Side-chain changes in a nanobody designed against thioredoxin

Target, thioredoxin from Alphaproteobacteria: MGAGFVRICTDANFERDVLGSSRPVLVAFGTSWCGPCRLLGPGLRALAATEKERLMVAKLDVDANPATAERYEVETFPVCILFSDGKEIERLDGYMPLRKIETLLAPHLAAA

Starting nanobody, numbered sequentially along its chain: EVQLVESGGGLVQAGGSLRLSCVASGITFSRKYLAWYRQPPGNERDWVATIYNGKGYYADSVKGRFTVSRDNAKNTLYLQMNSLEPEDTATYYCWDRGNKIWGQGTLVTVSS

Modelled complex:
Amino acid sequence: MGAGFVRICTDANFERDVLGSSRPVLVAFGTSWCGPCRLLGPGLRALAATEKERLMVAKLDVDANPATAERYEVETFPVCILFSDGKEIERLDGYMPLRKIETLLAPHLAAA
Amino acid sequence: EVQLVESGGGLVQAGGSLRLSCVASGITFSRKYLAWYRQPPGNERDWVATIYNGKGYYADSVKGRFTVSRDNAKNTLYLQMNSLEPEDTATYYCWDRGNKIWGQGTLVTVSS
């Protein structure tokens, strides 16, 4: 079950909380200084609340967590990556509005 | 041999300044993202500063005191460290995210 809010993931918890999750996890990769990352924030919070039964939403700071950012080759910010069953299954490059995110994720979400 | 070599570390009294250099040999530094990290004795590696698309960004603990810069012609990344405090004591590493390579480290010791 999703948490209903945007969780913090790190190099230390990524394997357990993202790759080991029983539900899909959308991870927003960004930095503390990224303007478009901040613009994405309200949409991510809304998504987490709305889809709490089907999806976990998390964010990861690339500067603080270089190992995970390197592993998934995140080179620009923001990038949202959808993980399911321990695997990357969708990648959303750059800022996009919540409705577009919902449309792109919908095929990957099971009925609640 | 492909490597990043830091220099400029040493012993300095609190309030002093040091300029660290990191020279890439055998490769050209990545264009977008280079960073400095530090590892205090007995602790985990912490992010210090990033130069991203030519602009510097800083951890809160060093804002206003440290400046990151690069000279592409010299294939060199710099960290100017002013108003040093004993808490800045650490081994400093440069990180080239695009080439996925760490430097070997240079020790900075700040005495009271």
């Amino acid at each position: 079950m999703g948490a209903g809010f945007v969780r913090i993931c790190t190099d230390a918890n990524f394997e357990r909380d993202v790759l080991g999750s029983s539900r899909p996890v959308l991870v927003a990769f960004g930095t503390s200084w990224c303007g478009p990352c901040r613009l994405l924030g309200p949409g991510l919070r809304a998504l987490a609340a709305t889809e709490k039964e089907r999806l976990m939403v998390a964010k990861l700071d690339v500067d603080a967590n270089p190992a995970t950012a390197e592993r998934y080759e995140v080179e620009t910010f923001p990038v949202c990556i959808l993980f399911s069953d321990g695997k990357e299954i969708e990648r959303l490059d750059g800022y996009m509005p919540l409705r577009k995110i919902e449309t792109l994720l919908a095929p990957h979400l099971a009925a609640a | 041999e492909v490597q990043l070599v830091e220099s400029g570390g040493g012993l300095v009294q609190a309030g002093g300044s040091l300029r660290l250099s990191c020279v890439a040999s055998g490769i050209t530094f990545s264009r977008k993202y280079l960073a400095w990290y530090r590892q205090p004795p007995g602790n985990e590696r912490d992010w210090v500063a990033t130069i991203y698309n030519g602009k510097g960004y800083y951890a809160d603990s060093v804002k206003g005191r440290f400046t990151v810069s690069r000279d592409n012609a010299k294939n060199t990344l710099y960290l100017q460290m002013n108003s040093l405090e004993p808490e800045d004591t650490a081994t400093y590493y440069c990180w080239d995210r695009g080439n996925k390579i760490w430097g070997q480290g240079t020790l900075v010791t700040v005495s009271s």

All structures and binding outcomes here were computed, and none was measured experimentally.

The first variant combined Tyr52→Phe and Tyr57→Thr in the binder's CDR2, and predicted affinity decreased sharply against the starting reference. Both tyrosines had rested against target Trp33, with Tyr52 also meeting target Phe77. The changes removed a hydroxyl and a ring from this aromatic cluster, and the variant could not be placed reliably.

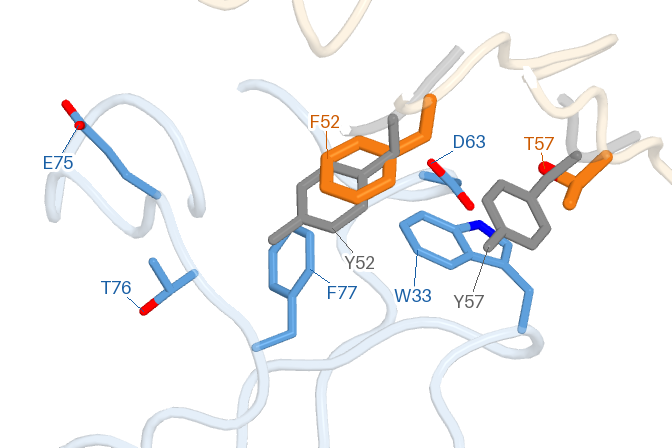
Tyr52→Phe and Tyr57→Thr near target Trp33 and Phe77, with old side chains gray, new ones orange and target residues blue. In every panel, a dashed line is a polar contact in that particular model; the discussion ignores those that don't recur across predictions.

Tyr52→Met with Trp95→Lys in CDR3 was predicted to bind far more weakly. Methionine replaced the ring facing target Trp33 and Phe77 with a flexible chain, while Trp95 had only grazed target Pro66. No dependable complex emerged to show which loss mattered.

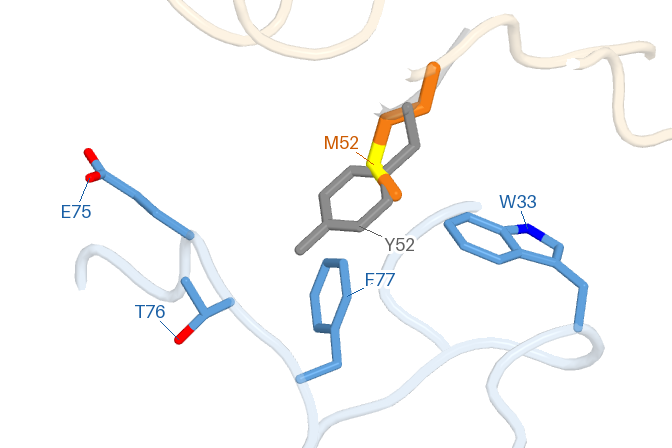
Tyr52→Met beside target Trp33 and Phe77.

Pairing Tyr52→Gly with Arg97→Lys was computed to be highly unfavorable. Glycine left no side chain for the target's aromatic pair and may have loosened CDR2. Lysine kept the charge of Arg97, which had hydrogen-bonded from CDR3 to the backbone of target Val74, but its own contacts were uncertain.

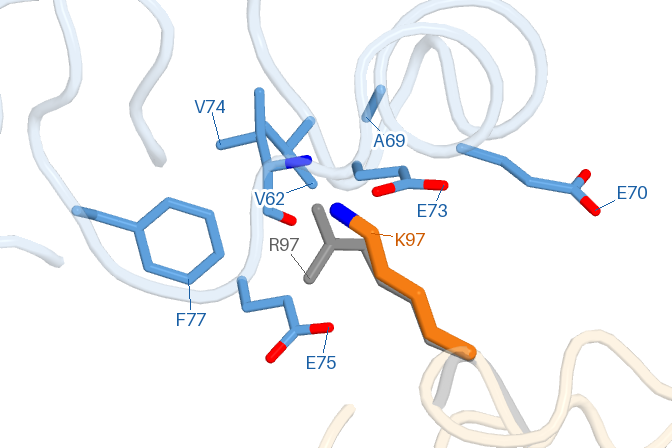
Arg97→Lys superimposed on the reference pose, near target Val74 and Phe77.

With Tyr52→Phe and Lys100→Ala, the modelled interface deteriorated severely. The ring at binder position 52 survived, but alanine removed the long, positive CDR3 side chain that had lain against target Glu70. That loss beside an acidic residue was a possible cause, though the binding geometry was unresolved.

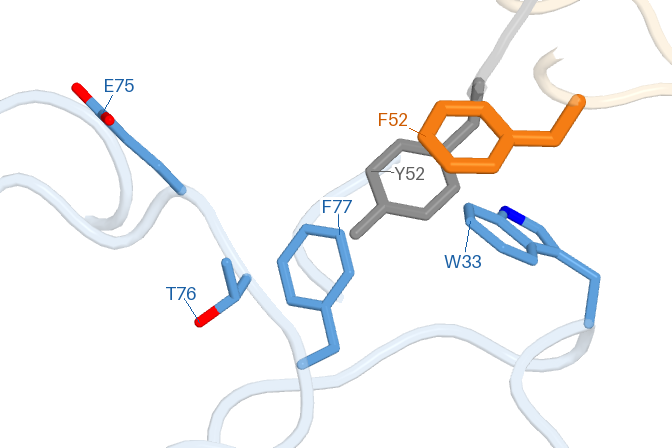
Tyr52→Phe next to target Trp33 and Phe77.

Thr50→Ile and Arg97→Val were predicted to diminish binding greatly. Thr50 in CDR2 had hydrogen-bonded to target Asp63, and Arg97 to the target's Val74 backbone. Neither hydrocarbon side chain could supply such a bond.

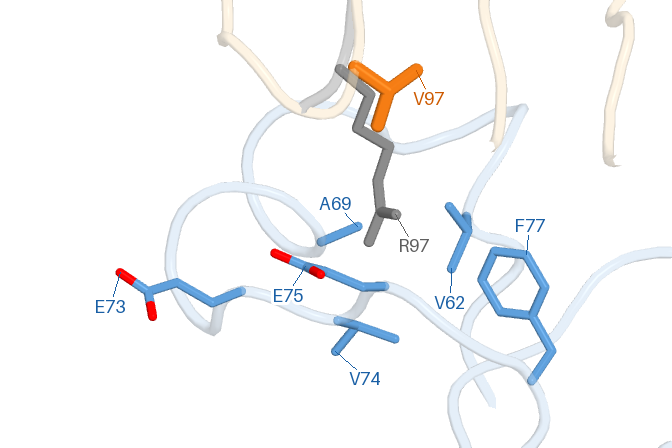
Arg97→Val overlaid on the reference pose, near target Ala69 and Val74.

Predicted affinity also fell steeply with Lys32→Gln and Thr50→Arg. Lys32 in CDR1 had only brushed target Glu75 and Thr76. Arginine could in principle pair with target Asp63, but it may have been too large for the space threonine had occupied.

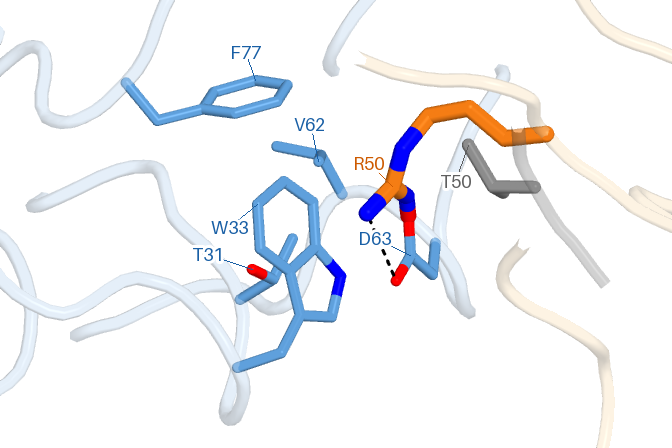
Thr50→Arg near target Trp33 and Asp63.

The variant carrying Tyr33→Arg and Tyr57→Leu was predicted to bind much more weakly. Binder Tyr33 in CDR1 had done two jobs, hydrogen-bonding to target Asp63 and leaning on target Phe77. Arginine probably could not reproduce that combination, and leucine also removed a ring from beside target Trp33.

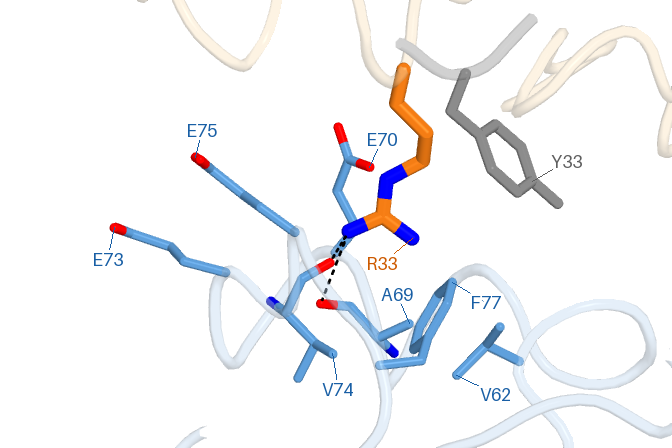
Tyr33→Arg with target Val62, Glu70 and Phe77.

Tyr33→His together with Lys100→Ser was computed to be strongly unfavorable. Histidine is aromatic and polar, but perhaps too short to span target Phe77 and Asp63, while serine lacked lysine's reach toward target Glu70. The complex was too uncertain to check either idea.

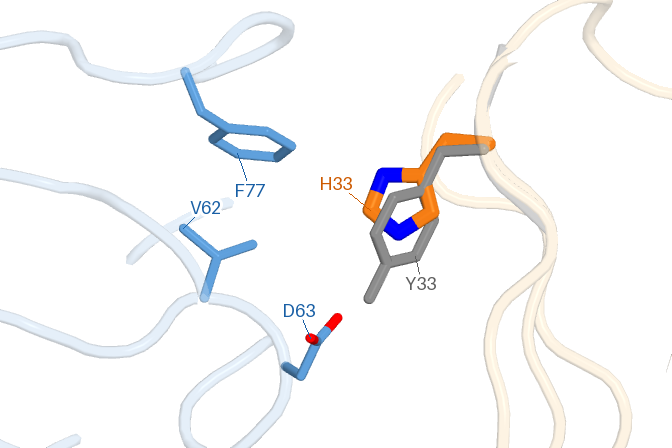
Tyr33→His placed on the reference pose, by target Asp63 and Phe77.

Under Tyr33→Ser and Tyr57→Ile, the modelled interface deteriorated greatly. Serine retained a hydroxyl but held it much closer to the backbone, probably out of range of target Asp63. The rings that had met target Phe77 and Trp33 were both gone.

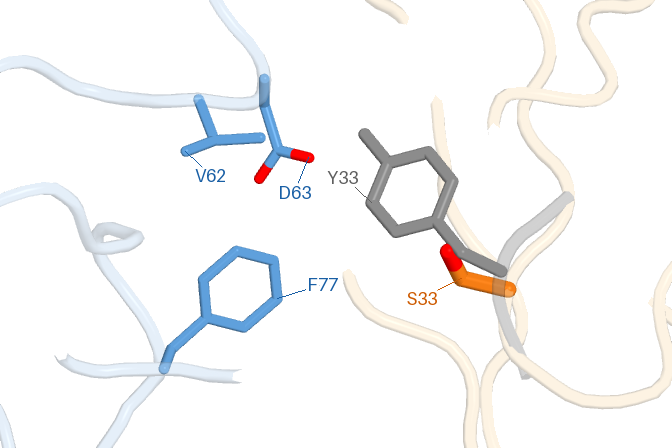
Tyr33→Ser on the reference pose, facing target Val62, Asp63 and Phe77.

Thr50→Tyr with Tyr57→Ser brought a large decrease in predicted affinity. The pair effectively moved a tyrosine within CDR2, taking it from beside target Trp33 and putting it where a small residue had bonded to target Asp63. Keeping the same aromatic content was apparently not enough.

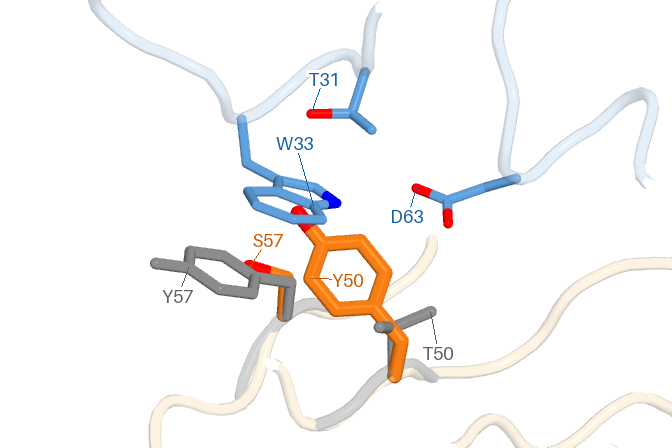
Thr50→Tyr and Tyr57→Ser overlaid on the reference pose, near target Trp33 and Asp63.

Trp95→Arg and Lys100→Ser were predicted to diminish binding. Arg95 formed a salt bridge with Glu70 on a target helix, where tryptophan had lightly touched target Pro66. Ser100, however, kept little of lysine's contact with Glu70. The new charge pair seemingly did not repay what the two changes gave up.

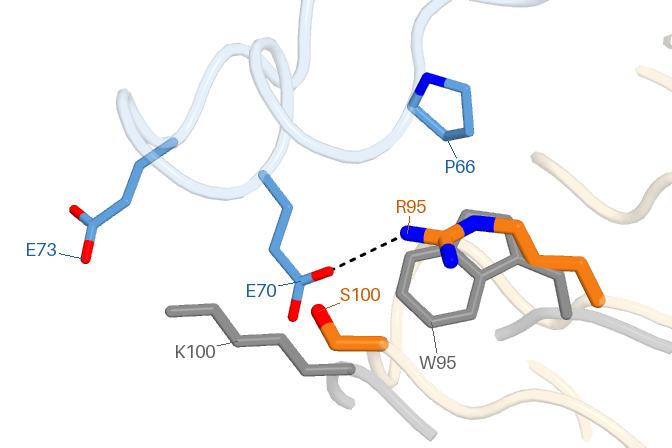
Trp95→Arg and Lys100→Ser near target Pro66, Glu70 and Glu73.

Combining Tyr33→Phe with Arg97→His was computed to be very unfavorable. Phenylalanine preserved the ring but lacked the hydroxyl for target Asp63, and histidine had less reach than arginine toward the target's Val74 backbone. This suggested a role for the hydroxyl without isolating it.

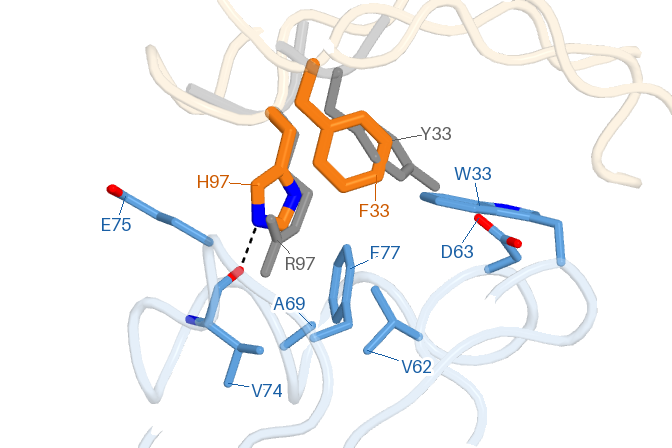
Arg97→His and Tyr33→Phe among target Asp63, Val74 and Phe77.

With Tyr57→Val and Arg97→Ile, the nanobody was predicted to bind far more weakly. Valine offered target Trp33 much less surface than tyrosine had, and the isoleucine side chain could not hydrogen-bond to target Val74. Where either new residue would settle remained unclear.

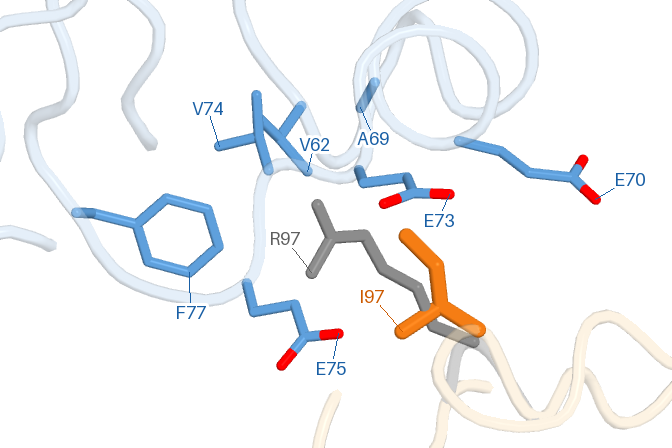
Arg97→Ile set on the reference pose, near target Ala69, Val74 and Glu75.

Tyr33→Thr plus Tyr57→Ile lowered predicted affinity drastically. Short, branched side chains replaced the tyrosines that had engaged target Asp63, Phe77 and Trp33, and presumably matched those flat target rings less well.

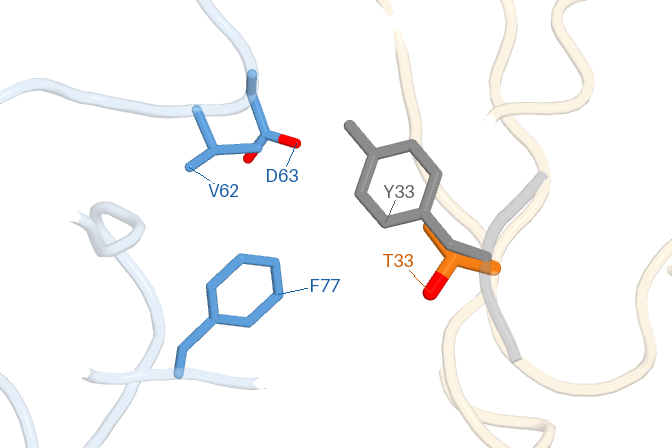
Tyr33→Thr superimposed on the reference pose, by target Asp63 and Phe77.

When Tyr33→Thr came with Tyr52→His, the modelled interface deteriorated. Thr33 made no lasting target contact, and His52 kept target Trp33 but lost Phe77. Elsewhere, binder Thr50 gained contact with target Trp33 and binder Arg97 with target Phe77, while binder Lys100 left target Glu70 for a salt bridge to Glu75. These adjustments apparently fell short of replacing the tyrosines.

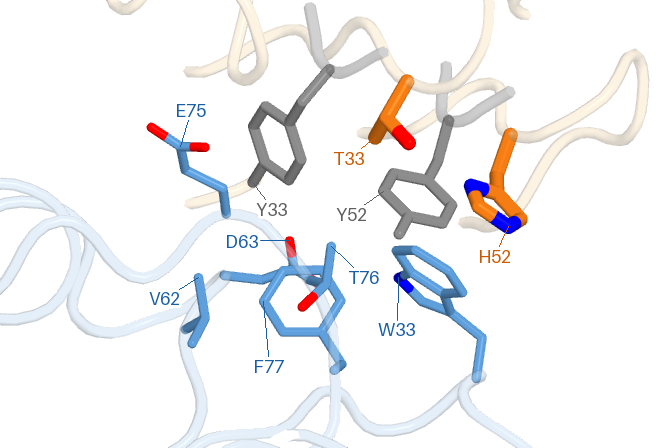
Tyr52→His and Tyr33→Thr with target Trp33, Asp63 and Phe77.

Arg97→Asp and Lys100→Leu were predicted to diminish binding severely. The old residues had contacted target Val74 and Glu70. Removing two positive charges and adding a negative one may have caused repulsion from the target's acidic Glu70, Glu73 and Glu75.

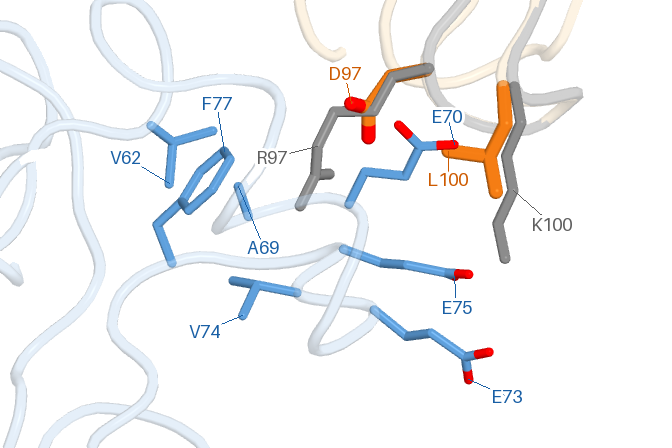
Arg97→Asp and Lys100→Leu on the reference pose, near target Glu70, Glu73 and Glu75.

With Arg31→Lys and Arg97→Lys, predicted affinity increased. Binder position 31 in CDR1 had no persistent target contact before or after. Lys97 kept the hydrogen bond to the target's Val74 backbone and added contact with Phe77, a plausible source of the gain, although neither change was tested alone. Both were carried forward in the new reference.

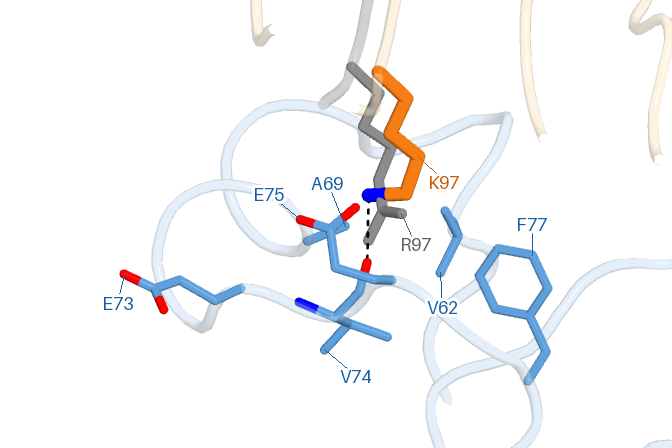
Arg97→Lys beside target Val74 and Phe77.

Against that reference, Tyr52→Val with Tyr57→Arg was computed to be highly unfavorable. Both tyrosine rings beside target Trp33 disappeared, including the one that also met target Phe77. No trustworthy arrangement was found, consistent with a need for aromatic surface here.

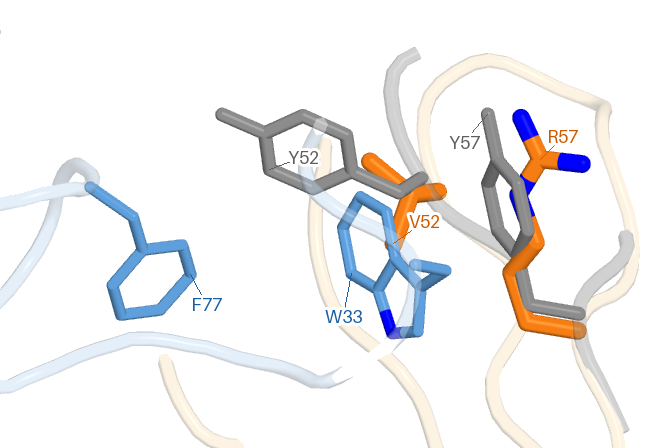
Tyr52→Val and Tyr57→Arg next to target Trp33 and Phe77.

The variant with Tyr52→Phe and Lys97→Leu was predicted to bind more tightly and became the reference. Phe52 retained contact with target Trp33 and Phe77. Leu97 gave up the target's Val74 backbone bond and Phe77 contact, lying instead against Ala69, Glu70 and Glu75. Binder Lys32, Tyr33 and Thr50 gained contacts with target Thr76, Val62 and Trp33, respectively, so broader packing may have outweighed the lost bond. Tyr52→Phe had also appeared in two variants with far lower predicted affinity, suggesting that the accompanying changes mattered.

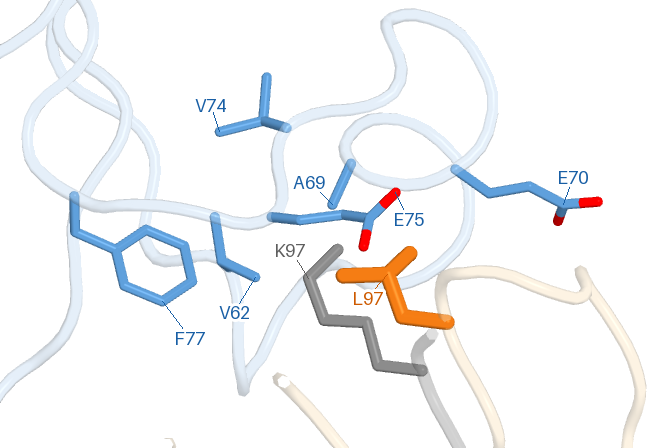
Lys97→Leu near target Ala69, Glu70 and Glu75.

That variant was the best overall, differing from the start by Arg31→Lys, Tyr52→Phe and Arg97→Leu. It was predicted to bind far more tightly than the starting nanobody, with moderate confidence in its modelled interface.

Final nanobody: EVQLVESGGGLVQAGGSLRLSCVASGITFSKKYLAWYRQPPGNERDWVATIFNGKGYYADSVKGRFTVSRDNAKNTLYLQMNSLEPEDTATYYCWDLGNKIWGQGTLVTVSS

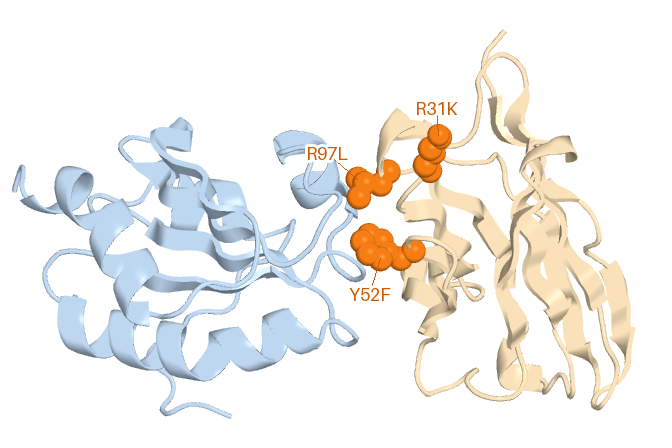
The whole final complex, with the target pale blue, the binder pale orange and side chains that differ from the start as orange spheres.

The predictions favored aromatic cover for target Trp33 and Phe77, supplied by binder Tyr33, Trp47, Phe52 and Tyr57. The hydroxyl at position 52 was dispensable in the best design, whereas every variant replacing Tyr33 or Tyr57 lost predicted affinity. Target Asp63 took hydrogen bonds from binder Tyr33 and, through its backbone, framework Tyr37. Nearby, the small binder Thr50 fared better than variants with bulkier replacements.

Along the target's helix and adjoining acidic loop, the favored design had binder Trp95 and Trp102 against target Pro66, and binder Lys100 touching target Glu70 and salt-bridging to Glu73. Position 97 accommodated either a long, positive hydrogen-bond donor or a closely fitting leucine. Because changes always came in pairs, these preferences remained inferences. Within that limit, the predictions argued against stripping the CDR1 and CDR2 rings, enlarging position 50, giving up Lys100 or placing negative charge near the target's glutamates.